# Minibinder mutations against a Planctomycetia sigma-70 factor

The target is the DNA-directed RNA polymerase sigma-70 factor from Planctomycetia.

Target sequence: MATEDQKRIEEFRGYLHALARLQLSARPWLAGKLDSSDLVQKTFVRAYEHCEQYRGGSDAELAGWLRQILNRVLANELRHWGQARRNVGAEQSLEQELDASGYRLDQMLQADQTSVSQRVQRGERAERLAEAIECLPEEQRVVVLARHCRGLGLQEIAEETGRTAASVAGLLRRGLATLREQLGEELS

Starting binder: DDFDDDFDDDFDDDEEDKIEVVTWFLSRPPELEERLENGTFTWLDWFDVGLIQDYKENEDFFEDALDQ

Computed backbone of the complex, before any changes:
Amino acid sequence: MATEDQKRIEEFRGYLHALARLQLSARPWLAGKLDSSDLVQKTFVRAYEHCEQYRGGSDAELAGWLRQILNRVLANELRHWGQARRNVGAEQSLEQELDASGYRLDQMLQADQTSVSQRVQRGERAERLAEAIECLPEEQRVVVLARHCRGLGLQEIAEETGRTAASVAGLLRRGLATLREQLGEELS
Amino acid sequence: DDFDDDFDDDFDDDEEDKIEVVTWFLSRPPELEERLENGTFTWLDWFDVGLIQDYKENEDFFEDALDQ
């Protein structure tokens, strides 16, 4: 066995990779500085180092534990690069921001009620959703991720992007339509 | 074919974007509301719910386009 806990953890690779991809995509100023596969690998290294501290439990509890490790890895990488993050009207710790966006992404990735319960298959669906979002036209992708990963409202996105609130709302609607076109047949 | 870079071009684009969202909201399937109430919605419903929330939180802003 030596690795039954490792085998269970490995079944979440697709889910974690989707989370990492979306966290980085939502922050385009990190382009070229961090890689989602590297973040996932560092997450697994830390998970294996601490797996005896993990007490077991449901898949939801394990996914949450792994998400926490991923967020800490990402926070450490951001601090290492000395990134100055422009605050949008609030003073929040980097960890709080990443925890909040990680939770929103988890809720989004878990919002599908299907008969498929296998962890690998759920990870594959999460990867397809992440890829579809990444393939959106840039203007749509930026607002979709700002809204659904970073939790910004219309006015906040408008201010950050230099767009009008009407333009942001239109891009969100068109982003939804594009996602339905790309993924609706696979999910129906 | 310089659109006057005056205020008109931004205003016209905004009205079209608002109308797109209002049209979507008014034509949304009734089944979406039932799925949200029953807790049986999908990840696509997730994005729909977000846009519904944005519309309702900015209702005066969007419905201004119906008066135009």

All structures and effects here are computed predictions, with nothing measured in a laboratory.

## Helix 3 and the surface around target Leu129

The first variant combines binder mutations W43L and F47M. In the starting design, the initial reference, Trp43 contacts target Asp112 and Leu129, while Phe47 lies against target Met108, Leu129, His148 and Leu179. Predicted binding is weaker. Met47 adds target Leu176, but neither new residue reaches Leu129, suggesting poorer coverage of this hydrophobic surface.

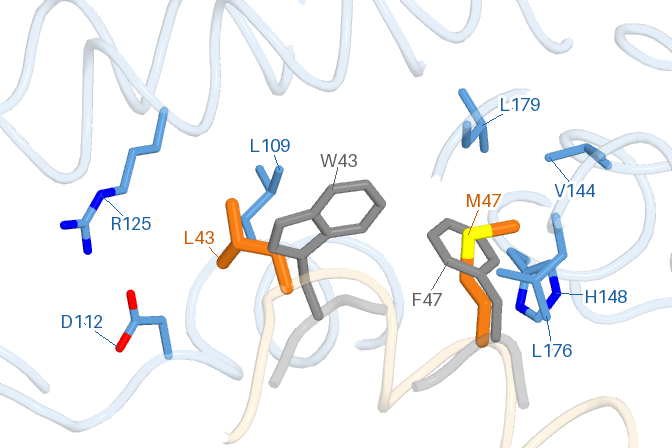
W43L and F47M near target Asp112, His148 and Leu179, with old side chains gray, new ones orange and target residues blue. These views use one predicted model apiece and draw its polar contacts as dashes; the discussion ignores those that don't recur across predictions.

L44Q and F47W replace Leu44, which rests on target Leu179 and Arg180, and its neighbor Phe47. The result is a large predicted loss. Trp47 reaches target Ile133 and Val144, but Gln44 keeps only Arg180. Lost hydrophobic contact or crowding by the larger ring could be responsible.

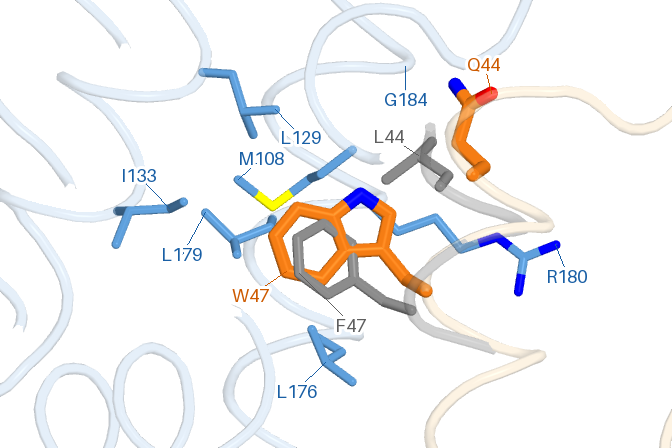
L44Q and F47W beside target Ile133, Leu179 and Arg180.

The next variant carries W43L, W46R and G50A. Besides Trp43, it replaces Trp46, which covers target Gln107, Met108 and Ala111, and Gly50, whose backbone hydrogen-bonds to target Arg147. It outperforms the start in silico and becomes the reference. Leu43 now sits among target Leu109, Leu129 and Leu187, Arg46 hydrogen-bonds to the Gln107 backbone, and Ala50 grazes target Arg147 and His148. The leucine cluster and new hydrogen bond plausibly help, although no mutation is isolated and Leu43 packs differently than it does alongside Met47.

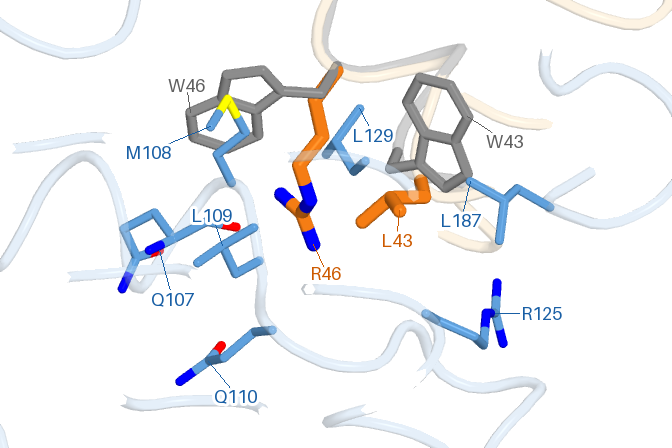
W43L and W46R with target Gln107, Leu109, Leu129 and Leu187.

L43M alters that leucine cluster, while F47W enlarges a ring now touching target Met108, Val144, His148, Leu176 and Leu179. The pair is expected to reduce affinity. Trp47 adds target Ile133, but Met43 trades target Leu109 and Leu187 for Met108. Reaching further apparently does not ensure a better fit.

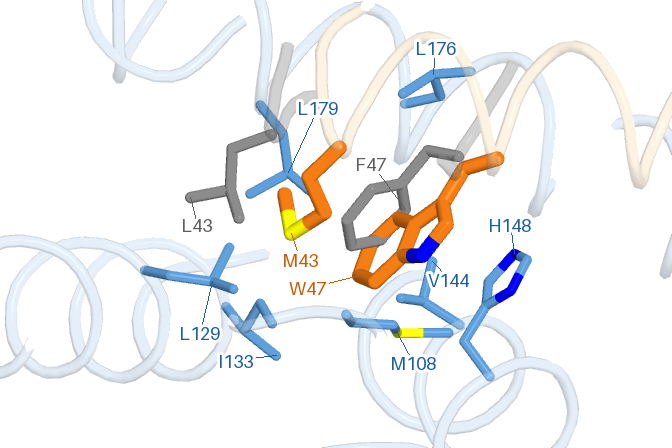
L43M and F47W amid target Met108, Leu129 and Ile133.

## Around target Arg147 and Ala169

T42H, D54N and F62V come together. Binder Thr42 touches target Ser188, Asp54 forms a salt bridge with target Arg147, and Phe62 meets target Leu154 and Ala169. Predicted binding is far weaker. The complex cannot be modelled reliably, so the new contacts are unknown. Removing a charge and shrinking a hydrophobic side chain are both possible causes.

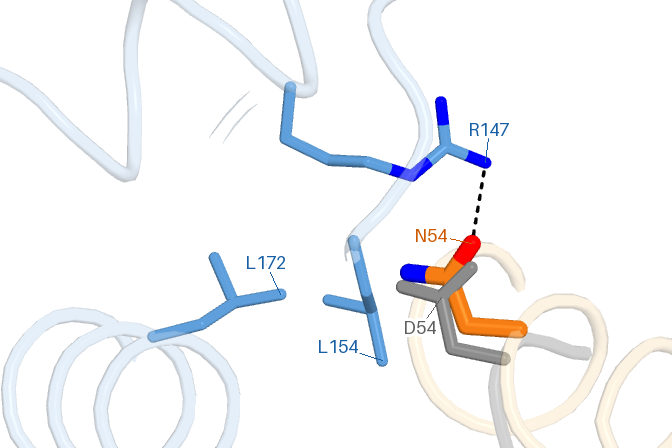
D54N with target Arg147, Leu154 and Leu172.

V21K, R46Q and A50E change the binder residues facing target Ala169, Gln107 and Arg147, respectively. This variant underperforms by a wide margin in silico. Its placement is too uncertain to explain why, though a charged lysine may suit the small nonpolar contact at Ala169 poorly.

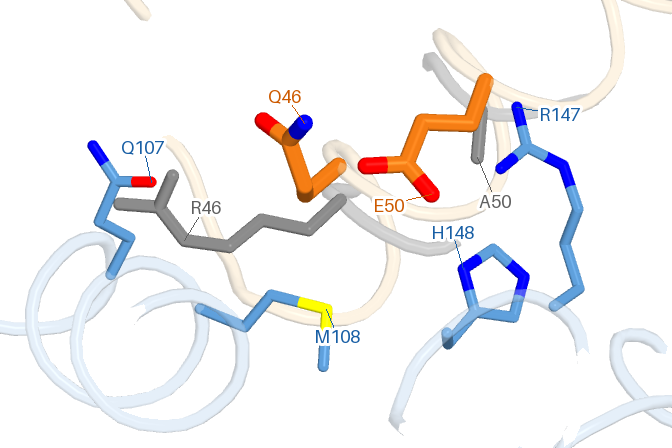
R46Q and A50E near target Gln107, Met108, Arg147 and His148.

## Helix 3 between target Arg180 and Arg147

L44Y replaces the leucine lying against target Leu179, Arg180 and Leu183, and L51I the one against target Arg173. Together they are predicted to be very harmful. Tyr44 hydrogen-bonds to the backbone of target Gly184 and Ile51 adds target Leu176. However, the Leu179 contact disappears, as does a salt bridge from binder Asp45 to Arg180. Tyrosine may be too bulky to sit where leucine does.

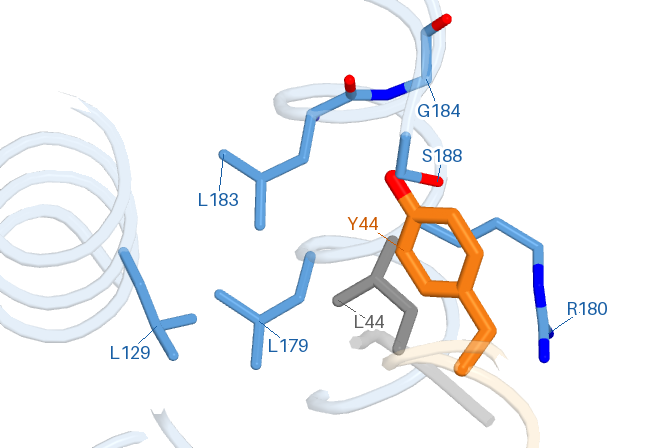
L44Y beside target Leu179, Arg180, Leu183 and Gly184.

L43V shortens the side chain in the leucine cluster, while A50V enlarges the one grazing target Arg147 and His148. Predicted binding is essentially unchanged, and the reference stays. Val43 retains only target Leu129, whereas Val50 makes fuller contact with Arg147 and His148. The effects may cancel, or both may be small.

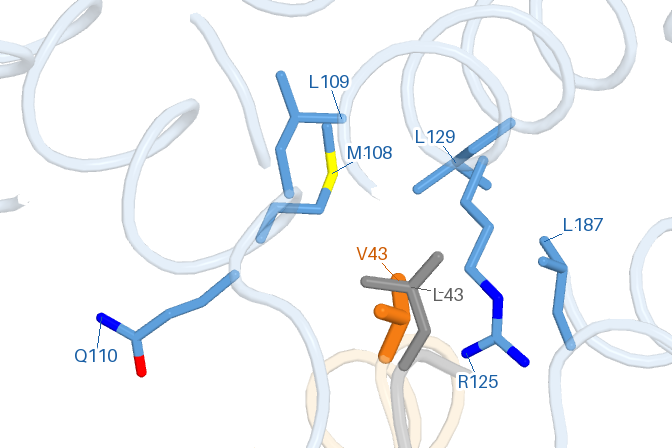
L43V among target Leu109, Leu129 and Leu187.

D45N and D54E modify the binder aspartates paired with target Arg180 and Arg147. A predicted loss follows. Asn45 has no stable target contact, and Glu54 keeps its salt bridge but leaves target Leu154. The missing charge, the longer side chain or both may matter.

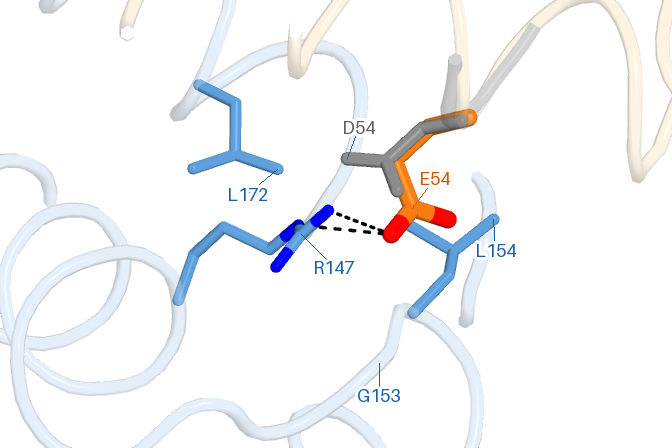
D54E next to target Arg147 and Leu154.

## Helix 1 and the entrance to helix 3

D14V accompanies L43M and L44N. Binder Asp14, in helix 1, hydrogen-bonds to target Thr164 and touches target Ala166, while both leucines rest against target leucines. The combination is expected to reduce affinity sharply. Val14 loses the hydrogen bond, Met43 contacts target Ala111 and Leu129, and Asn44 keeps only target Arg180. Polar anchoring and hydrophobic burial probably both suffer.

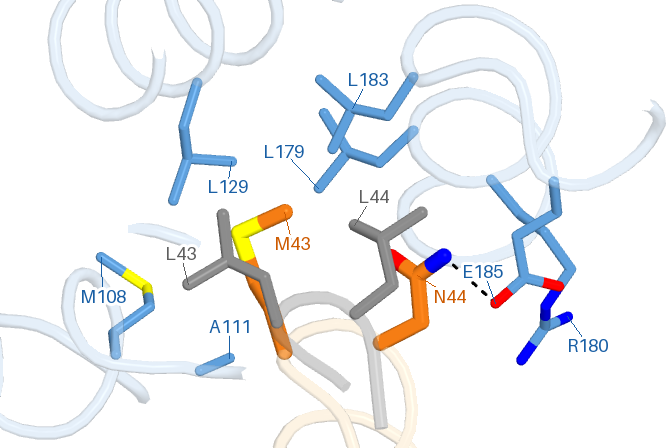
L43M and L44N near target Ala111, Leu129, Leu179 and Arg180.

D14T, F41K and L44M revisit Asp14 and Leu44 and replace binder Phe41, a loop residue that brushes target Asp112 and Gln113. The variant underperforms in silico. Thr14 preserves the hydrogen bond to target Thr164, and Lys41 only skims Asp112. Met44 holds target Leu179 and Arg180 but loses Leu183, and binder Asp45 loses its salt bridge. Retaining Leu179 may explain why this loss is smaller than in the other Leu44 variants.

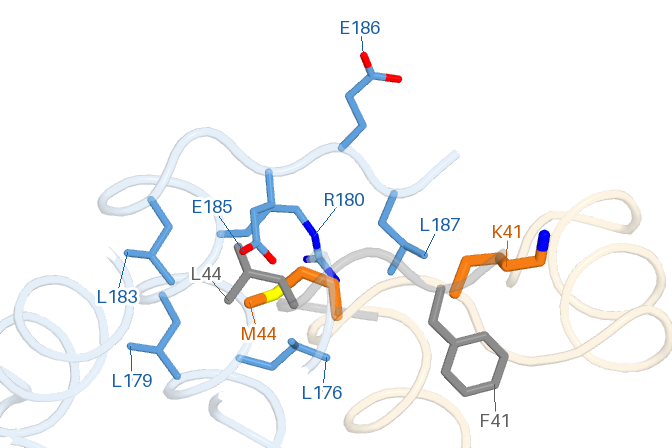
L44M and F41K with target Leu179, Arg180 and Leu183.

T42H, L43M and L44D alter consecutive binder residues that contact target Ser188 and the leucine-rich surface. Predicted binding is much weaker. His42 makes no lasting contact, Met43 shifts to target Ala111 and Asp112, and Asp44 scarcely reaches target Arg180. Even beside an arginine, a carboxylate seems a poor substitute for leucine packing.

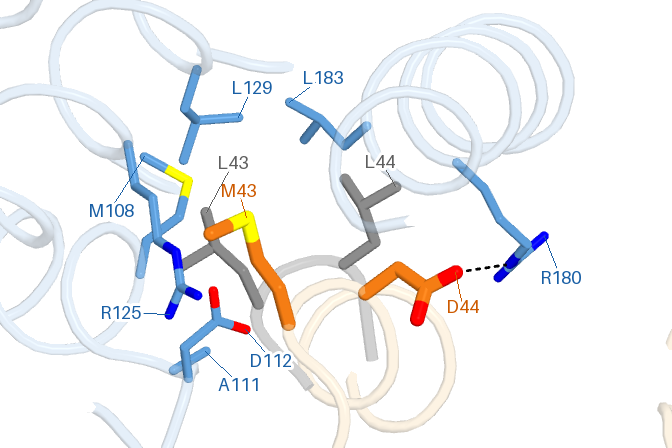
L43M and L44D beside target Ala111, Asp112 and Arg180.

D14Q and F41K change the hydrogen-bond partner of target Thr164 and the loop residue near target Asp112. They are predicted to be harmful. Gln14 touches Thr164 without the hydrogen bond, Lys41 finds no steady partner, and binder Lys18 leaves target Ala166. Since Phe41 makes little contact to begin with, disruption at helix 1 is a plausible cause.

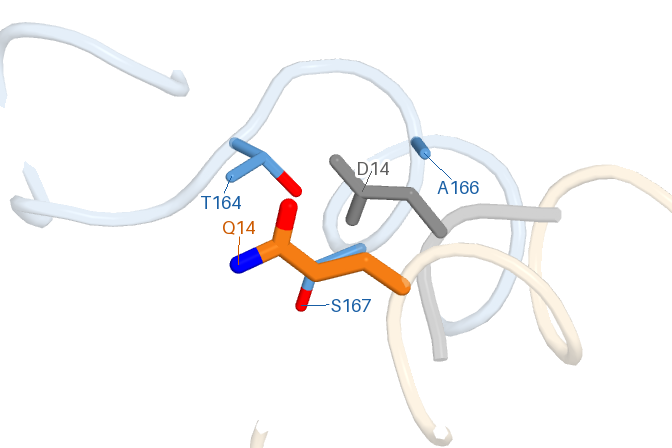
D14Q with target Thr164, Ala166 and Ser167.

## The binder loop and the patch at target Ala165 and Ala166

F41L, D45F and F61Y replace the lightly engaged Phe41, the Asp45 paired with target Arg180, and Phe61, which lies on target Ala165 and Ala166. The predicted loss is large. Tyr61 keeps both alanines and hydrogen-bonds to the Ala166 backbone, but neither Leu41 nor Phe45 steadily engages the target. Exchanging a salt bridge for an unpartnered aromatic ring may be costly, though Tyr61 could also contribute.

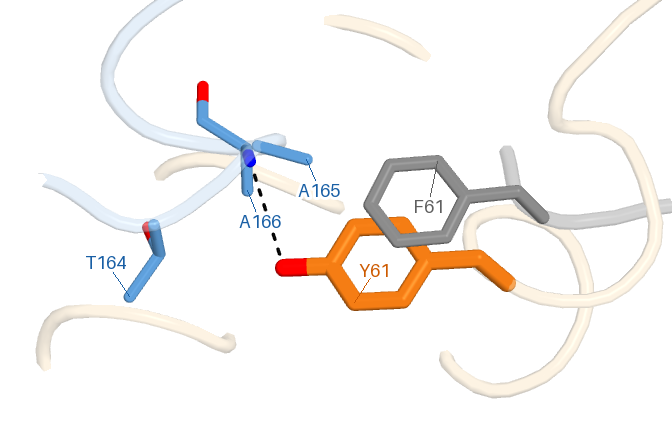
F61Y beside target Thr164, Ala165 and Ala166.

F41L is then paired with F61V, changing the same loop residue and the ring on the alanine patch. This is expected to enhance affinity, and the variant becomes the reference. Leu41 has no stable target contact, while Val61 still touches both alanines. Binder Phe62 moves from target Leu154 to Ala166, binder Asn58 meets Leu154, and binder Leu51 gains target Leu172. The smaller valine may let helix 3 settle more closely, although its effect cannot be separated from that of F41L.

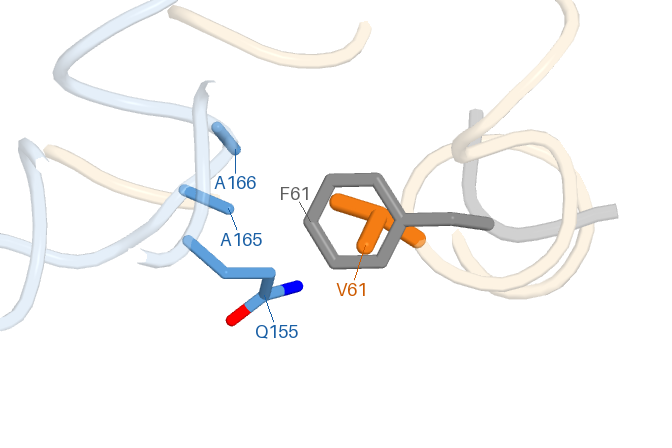
F61V near target Gln155, Ala165 and Ala166.

## The whole interface

The best design carries F41L, W43L, W46R, G50A and F61V. Its interface is confidently modelled, and its predicted binding is far stronger than that of the start.

Final binder: DDFDDDFDDDFDDDEEDKIEVVTWFLSRPPELEERLENGTLTLLDRFDVALIQDYKENEDVFEDALDQ

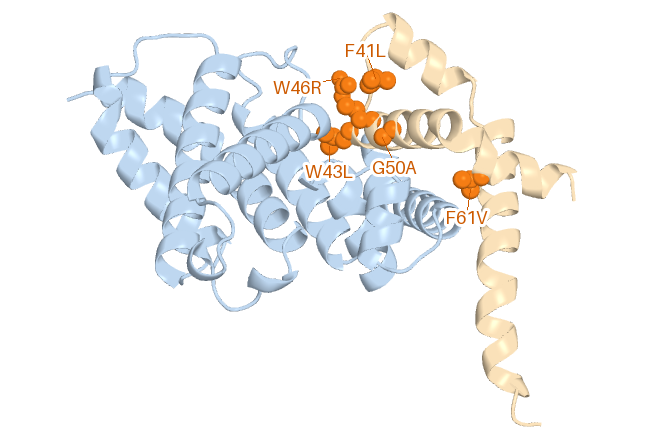
The final complex, with the target pale blue, the binder pale orange and side chains that differ from the start as orange spheres.

The predictions favor a hydrophobic center on binder helix 3: Leu43 against the target's leucines, Leu44 on target Leu179 and Leu183, and Phe47 between target Met108, His148 and Leu176. Further along, compact Val61, together with Phe62 and helix 1 Val21, covers the target's alanines. Alanine or valine appears acceptable at binder position 50.

Around this center, the favored design pairs binder acids with target arginines: Asp45 and Asp48 with Arg180, Asp54 with Arg147, and the unmutated Asp17 and Glu20 with Arg174, with Glu20 also reaching Arg173. Binder Arg46 hydrogen-bonds to the target backbone, and Asp14 stays beside target Thr164.

Because mutations come in groups, individual preferences remain inferences. The predictions disfavor variants with polar or aromatic residues at binder position 44, methionine at 43 or 44, or replacements for Phe47, Asp14, Asp45 or Asp54. They favor well-fitted nonpolar side chains and preserved salt bridges over added bulk.